# Recognition of a VOC domain-containing protein by a nanobody

The target, a VOC domain-containing protein, offers a site where nonpolar side chains and exposed strand backbone lie among acidic residues. A binder must cover the nonpolar surface while compensating any polar groups it takes out of water. All structures and binding outcomes here are computed, not measured, and may be mistaken.

Target sequence: MNIARLDHLVLTVTDIQRSCDFYERVLGFGITSFEENRKALTFGNQKINLHEAGKEFEPKAKAPIPGSADLCFIAKEPLDDVVTHLRNLAIPIEEGPVVCTGATSSILSVYIRDPDENLIEISNEIKK

Starting nanobody: EVQLVESGGGVVQPGGSLRLSCAASGFTSDEILMYWYRQAAGIERELIASIVQDENIIYVDSVKGRFTISRDNSENTMYLQMNSLRAEDTGLYYCAATEPVDRDEIGNYKLYWGQGTLVTVSS

Backbone model:
Amino acid sequence: MNIARLDHLVLTVTDIQRSCDFYERVLGFGITSFEENRKALTFGNQKINLHEAGKEFEPKAKAPIPGSADLCFIAKEPLDDVVTHLRNLAIPIEEGPVVCTGATSSILSVYIRDPDENLIEISNEIKK
Amino acid sequence: EVQLVESGGGVVQPGGSLRLSCAASGFTSDEILMYWYRQAAGIERELIASIVQDENIIYVDSVKGRFTISRDNSENTMYLQMNSLRAEDTGLYYCAATEPVDRDEIGNYKLYWGQGTLVTVSS
């Protein structure tokens, strides 16, 4: 077995529009609408499908709980510009800057919360 | 043993310039994150800039465009070039540093501190 990548995940949220507004405004994600009430967040070659808590589409995770995610995104912008952007939007940085382990290299990270209190790590990869 | 030694503090007039240095030794990684913090009287220390190696740089808004952090790529010496100094830049300037940690240990990283160097901006 040789899996190439994680193609997408599903994020269960309390309010789809609030989450769309956050991810678009704060992280620059695209918003894809299809069929009434279906939304996805898009970025790079990946997506995150959104389900409203209590109205999830079947089949679904056994415990689709808002706020249960801990996600790391690699930013194309220098983290200095990311930090300025977050401050201009009055988004608190809960932790960082710090250096920690990423999937392919060390990463320089800051941490914020989304509307459901999911932990969001925004990072640059550190090149050797 | 880990050591951080700051130097370069002094008295300068508003609009003036000053360059701080921090020599780091005893670290085992070449990916250490180095920071400048400052502390005005009666206020907690605040982060003002950070750097990893010689590139991954972050500034707080109050110093951006006026201060430049840099690092010698062959030595563990960090610099802070402070231009267009203002009275509110007066304070004790600390070098700090940490080694990279495992993501699951982020809450347990260890921050090492220098002794501080005083910068006074006054006419």

Numbering is sequential along each chain and follows no antibody scheme. In the starting model, the nanobody's three binding loops, CDR1 to CDR3, gather around target residues Pro97 to Thr101, with framework contacts alongside. Each variant is made from, and compared with, the template, meaning the best design so far.

## Ile58→Met/Arg103→Tyr

Ile58→Met in CDR2 with Arg103→Tyr in CDR3 scores far below the template. Ile58 ordinarily rests against target Leu79, Asp80, Val83 and Pro97, while Arg103 forms salt bridges with target Asp70 and Glu121. The variant has no reliable bound position. Losing the positive charge is a plausible cause, though the more flexible methionine may also contribute.

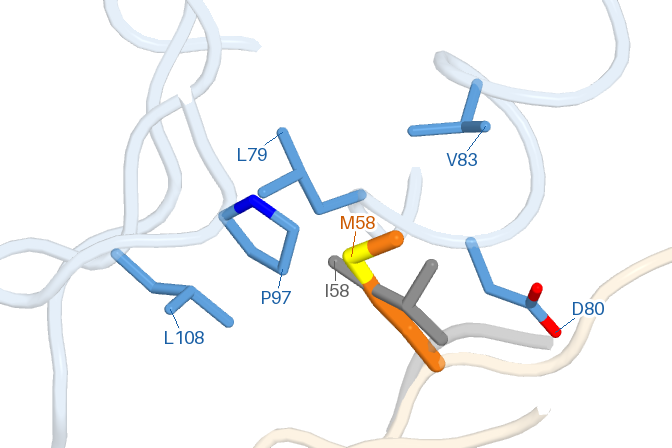
Ile58→Met beside target Leu79, Asp80, Val83 and Pro97, with the old side chain gray, the new one orange and target residues blue. The close-ups each come from a single predicted structure, whose polar contacts are dashed; the text counts only contacts that most of the models share.

## Tyr109→Asp

Tyr109→Asp in CDR3 is predicted to diminish binding greatly. The template's ring lies against target Val98, and with aspartate the model cannot settle on a complex. A carboxylate is probably unwelcome beside that valine and the nearby target Glu95.

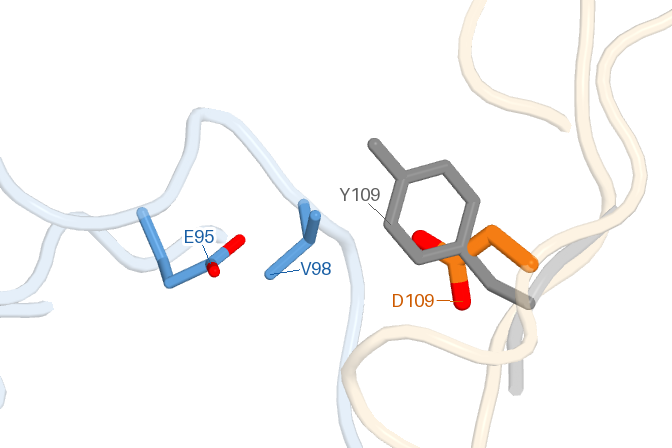
Tyr109→Asp with target Glu95 and Val98.

## Asp102→Ile

With Asp102→Ile in CDR3, the nanobody is much less likely to bind, by the model. Asp102 only grazes target Thr101, and the variant cannot be placed with confidence, so contacts do not explain the loss. The aspartate may support the loop's shape.

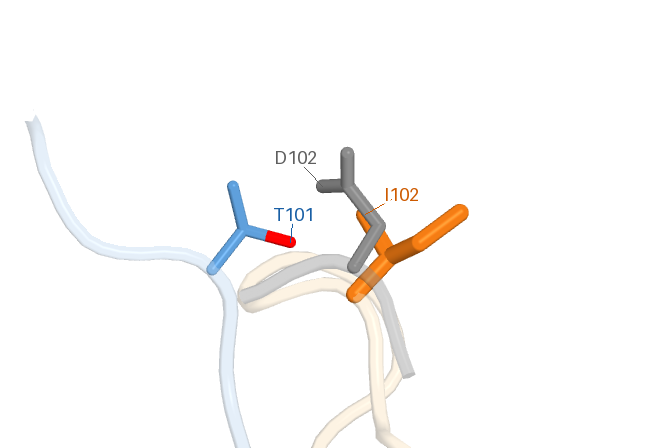
Asp102→Ile next to target Thr101.

## Asp102→Ser/Tyr109→Phe

The CDR3 pair Asp102→Ser/Tyr109→Phe scores far below the template, and no dependable complex emerges. Phenylalanine retains the ring that meets target Val98 but lacks the hydroxyl. The previous variant casts suspicion on the loss of Asp102, although either mutation could be responsible.

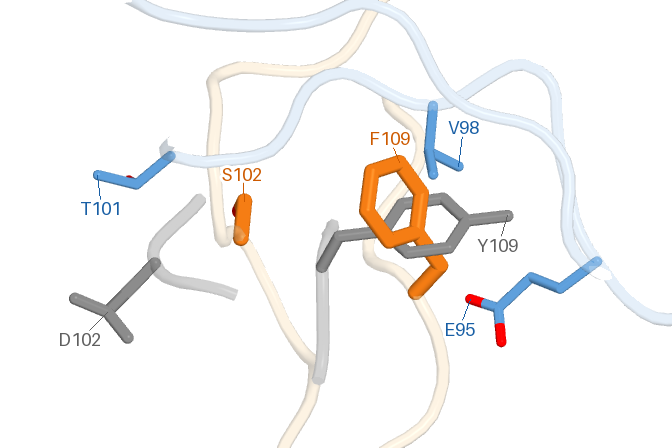
Asp102→Ser and Tyr109→Phe with target Glu95, Val98 and Thr101.

## Val52→Trp/Tyr109→Asn

Val52→Trp in CDR2 with Tyr109→Asn leaves predicted binding about the same, and the template stays. Trp52 keeps valine's contacts with target Val99 and Ile126 and adds a hydrogen bond to the backbone of target Lys127. Asn109 gives up target Val98, and binder Glu31, Leu33 and Arg103 each lose an interaction. Gains and losses may cancel. In this setting, at least, position 109 can do without a ring.

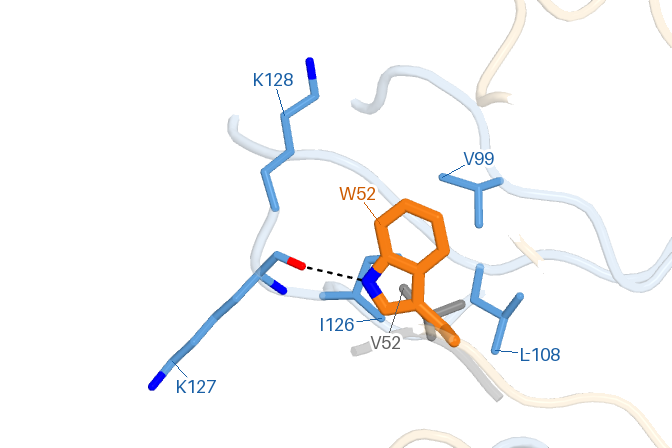
Val52→Trp among target Val99, Leu108, Ile126 and Lys127.

## Val101→Ile

Val101→Ile in CDR3 scores about level with the template and is not kept. Valine pairs its backbone with those of target Val99 and Thr101. Isoleucine retains the Val99 pairing and presses against target Val98 and Cys100, while binder Ile106 trades those same residues for target Glu95. The extra carbon seems merely to redistribute the packing.

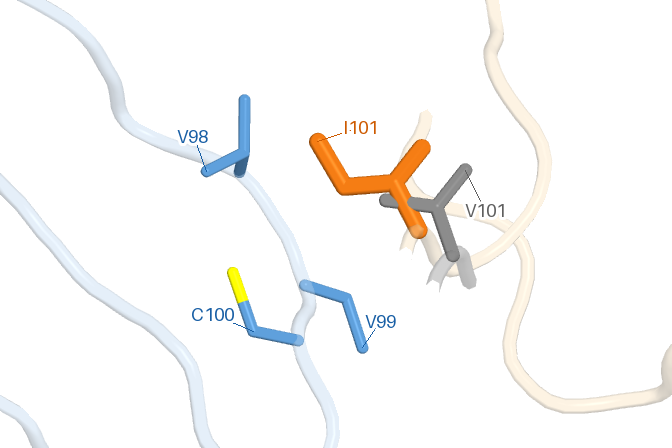
Val101→Ile beside target Val98, Val99 and Cys100.

## Arg103→Asn/Ile106→Tyr

Together, Arg103→Asn and Ile106→Tyr in CDR3 are predicted to diminish binding. Asn103 still hydrogen-bonds to target Thr101 and Tyr111, but a neutral amide cannot replace the salt bridges. Tyr106 stays against target Tyr111, leaves target Val98 and Cys100 for Glu95 and Leu119, and hydrogen-bonds to target Glu94. These new contacts apparently fail to repay the lost charge pairing and nonpolar cover.

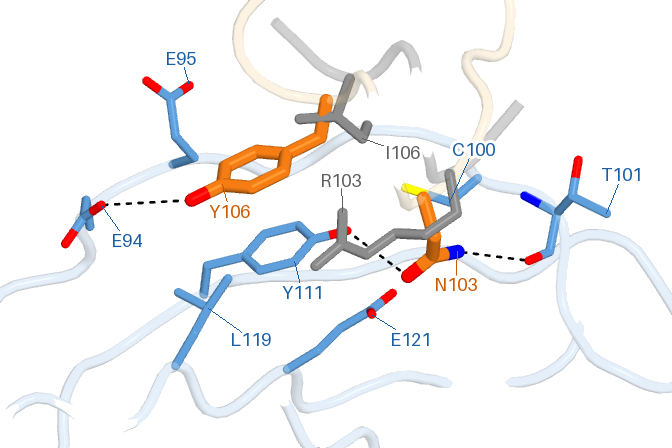
Arg103→Asn and Ile106→Tyr with target Glu94, Cys100, Tyr111 and Glu121.

## Asp102→Ser/Ile106→Asn

By the model, Asp102→Ser/Ile106→Asn makes binding far less likely. The template's Ile106 covers target Val98, Cys100 and Tyr111, a largely nonpolar patch that should suit an amide poorly. The variant's position is uncertain, however, and the loss of Asp102 could also account for the result.

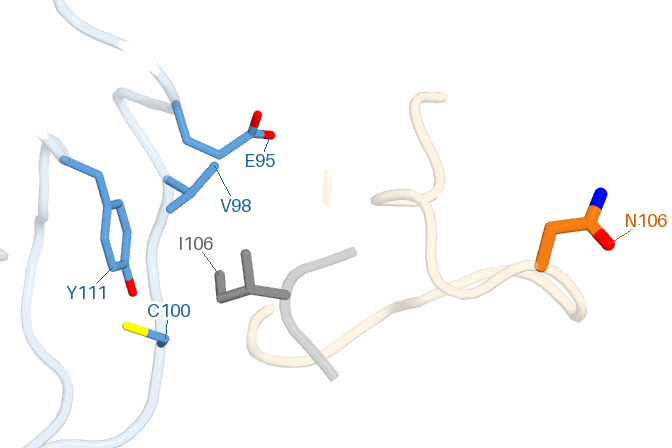
Ile106→Asn, superimposed on the template's pose, near target Val98, Cys100 and Tyr111.

## Val101→Thr/Tyr109→Trp

The variant carrying Val101→Thr/Tyr109→Trp scores far below the template. Both CDR3 residues originally meet the target strand running from Val98 to Thr101. Threonine adds polarity and tryptophan adds bulk, and either might disturb the fit, but there is no trustworthy complex to inspect.

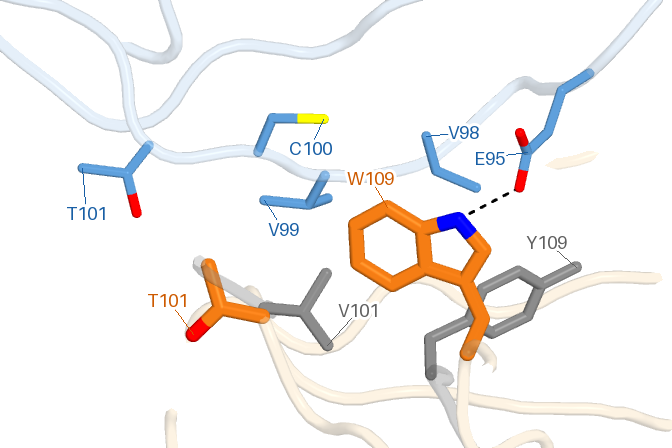
Val101→Thr and Tyr109→Trp with target Glu95 and Val98 to Thr101.

## Asp30→Tyr/Leu33→Trp

In CDR1, Asp30→Tyr/Leu33→Trp is predicted to diminish binding sharply. Asp30 has no lasting target contact, whereas Leu33 nestles among target Pro97, Val98, Val99 and Leu108. The model finds no convincing placement for the variant. Crowding by the large indole is a reasonable guess, though it is not tested alone.

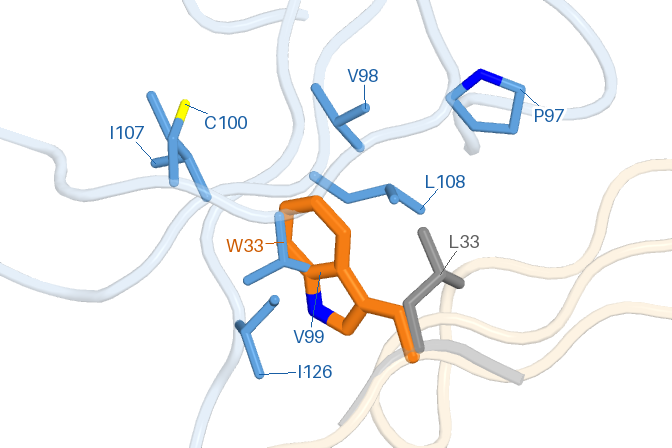
Leu33→Trp, laid over the template's pose, among target Pro97, Val98, Val99 and Leu108.

## Glu31→Ile/Thr98→Gln

Glu31→Ile in CDR1 with Thr98→Gln in CDR3 is predicted to boost binding, and this variant becomes the template. Position 31 exchanges a hydrogen bond to target Ser106 for nonpolar contact with target Ile126. Where threonine makes no steady contact, the longer Gln98 reaches target Val98 and Val99 and hydrogen-bonds to the latter's backbone. Either mutation may supply the gain, which comes despite binder Val52 losing touch with target Val99.

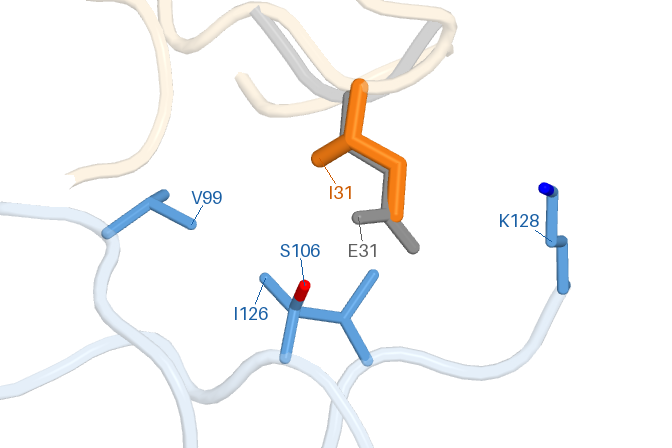
Glu31→Ile with target Val99, Ser106 and Ile126.

## Asn56→Phe

Asn56→Phe in CDR2 leaves the nanobody about as likely to bind, by the model, and is set aside. Asparagine only brushes target Leu108, Asn124 and Ile126, while phenylalanine settles against the latter two. Added nonpolar contact in this direction seems to count for little.

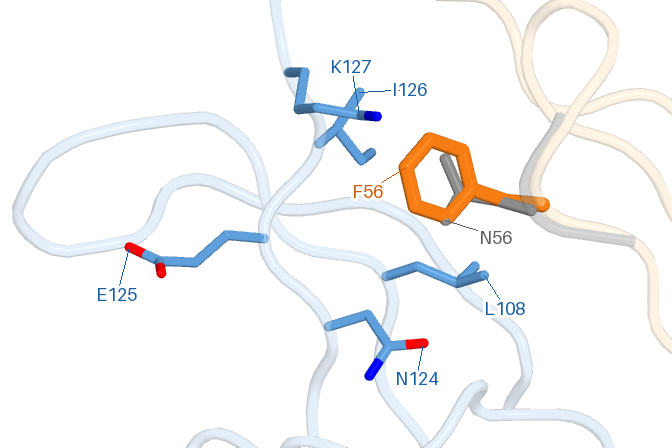
Asn56→Phe near target Leu108, Asn124 and Ile126.

## Ser50→Asp/Arg103→Tyr

Combining Ser50→Asp in CDR2 with Arg103→Tyr gives a variant that scores below the template. Asp50 sits more firmly against target Pro97 than serine does, and binder Val52 regains target Val99. Tyr103, however, keeps none of arginine's contacts with target Asp70, Glu121 and Tyr111, and binder Ile106 leaves target Val98. The missing salt bridges are again a likely cause, though placing a carboxylate against proline may carry its own cost.

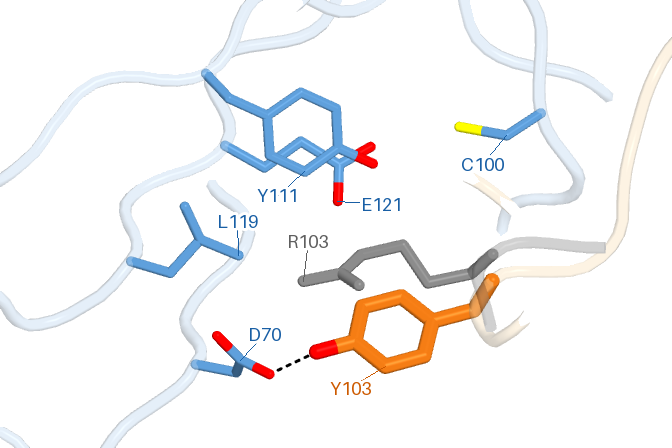
Arg103→Tyr with target Asp70, Tyr111 and Glu121.

## Asn56→His/Pro100→Glu

Asn56→His in CDR2 with Pro100→Glu in CDR3 scores above the template, and both mutations carry forward. His56 turns glancing contacts with target Leu108 and Ile126 into packing. Glu100 keeps proline's contact with target Val99, extends to target Cys100 and hydrogen-bonds to target Ser106. Binder Ile31 and Arg103 also gain packing. Giving the serine a polar partner again may help, but neither mutation can be credited alone.

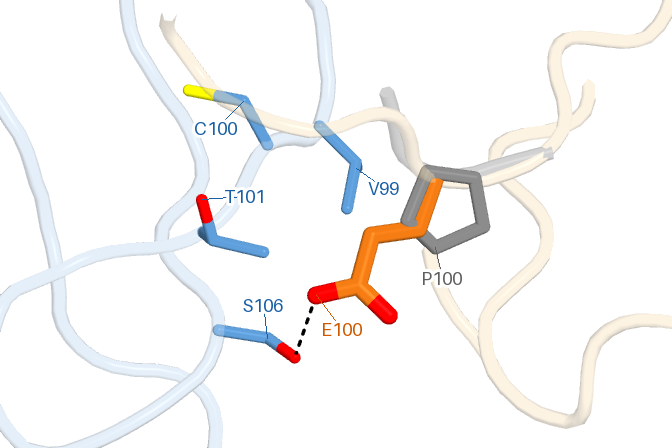
Pro100→Glu beside target Val99, Cys100 and Ser106.

## Gln53→Asp

With Gln53→Asp in CDR2, the nanobody is more likely to bind, by the model, and the mutation is kept. Glutamine has no stable target contact, and aspartate only skims target Ile126, so direct contacts explain little. Elsewhere, binder His56 gains a hydrogen bond to the backbone of target Glu125, and binder Asp102 gains one to target Thr101. Binder Val101 loses its backbone bond to target Val99, and binder Ile106 leaves target Cys100. The benefit may reflect a small reseating of the loops, or attraction to nearby target Lys127 and Lys128.

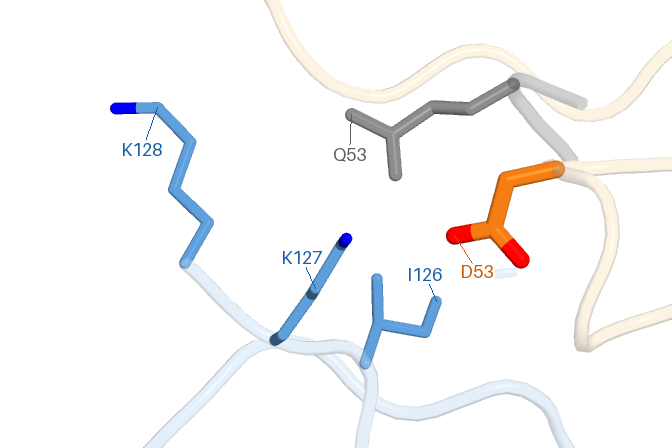
Gln53→Asp near target Ile126, Lys127 and Lys128.

## Glu31→Ile/Gln53→Asp/Asn56→His/Thr98→Gln/Pro100→Glu

The best design overall carries these five mutations. It scores far above the starting nanobody, and its interface is predicted with confidence.

Final sequence: EVQLVESGGGVVQPGGSLRLSCAASGFTSDIILMYWYRQAAGIERELIASIVDDEHIIYVDSVKGRFTISRDNSENTMYLQMNSLRAEDTGLYYCAAQEEVDRDEIGNYKLYWGQGTLVTVSS

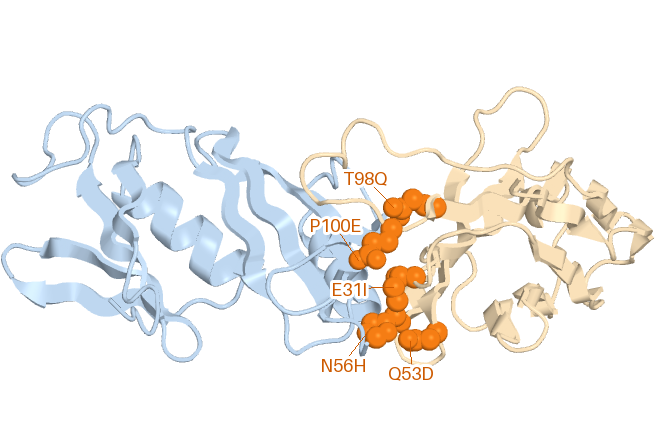
The whole final complex, with the target pale blue, the binder pale orange and side chains that differ from the start as orange spheres.

## What the target asks of a binder

The predictions favor moderately sized nonpolar side chains over the target's nonpolar surface. Binder Leu33 covers target Pro97 to Val99 and Leu108, binder Ile58 meets target Leu79 and Val83, and binder Ile106 lies on target Val98 and Tyr111. Binder Tyr35, Gln98 and Val101 supply hydrogen bonds to the exposed backbone. Positive charges answer the flanking acids, with binder Lys64 at target Asp80 and binder Arg103 at target Asp70 and Glu121.

The predicted gains lie around target Val99, Ser106 and Ile126. They come from nonpolar Ile31 paired with the long amide of Gln98, from His56 paired with Glu100, both able to pack and hydrogen-bond, and from the short acid Asp53, the only one tested alone.

The predictions argue against aspartate at binder position 109 and against replacing binder Asp102, despite its light contact. Every variant lacking Arg103 also scores lower, though always with a second mutation. Likewise on paired evidence only, they caution against great bulk at binder position 33 and a small polar side chain at 106.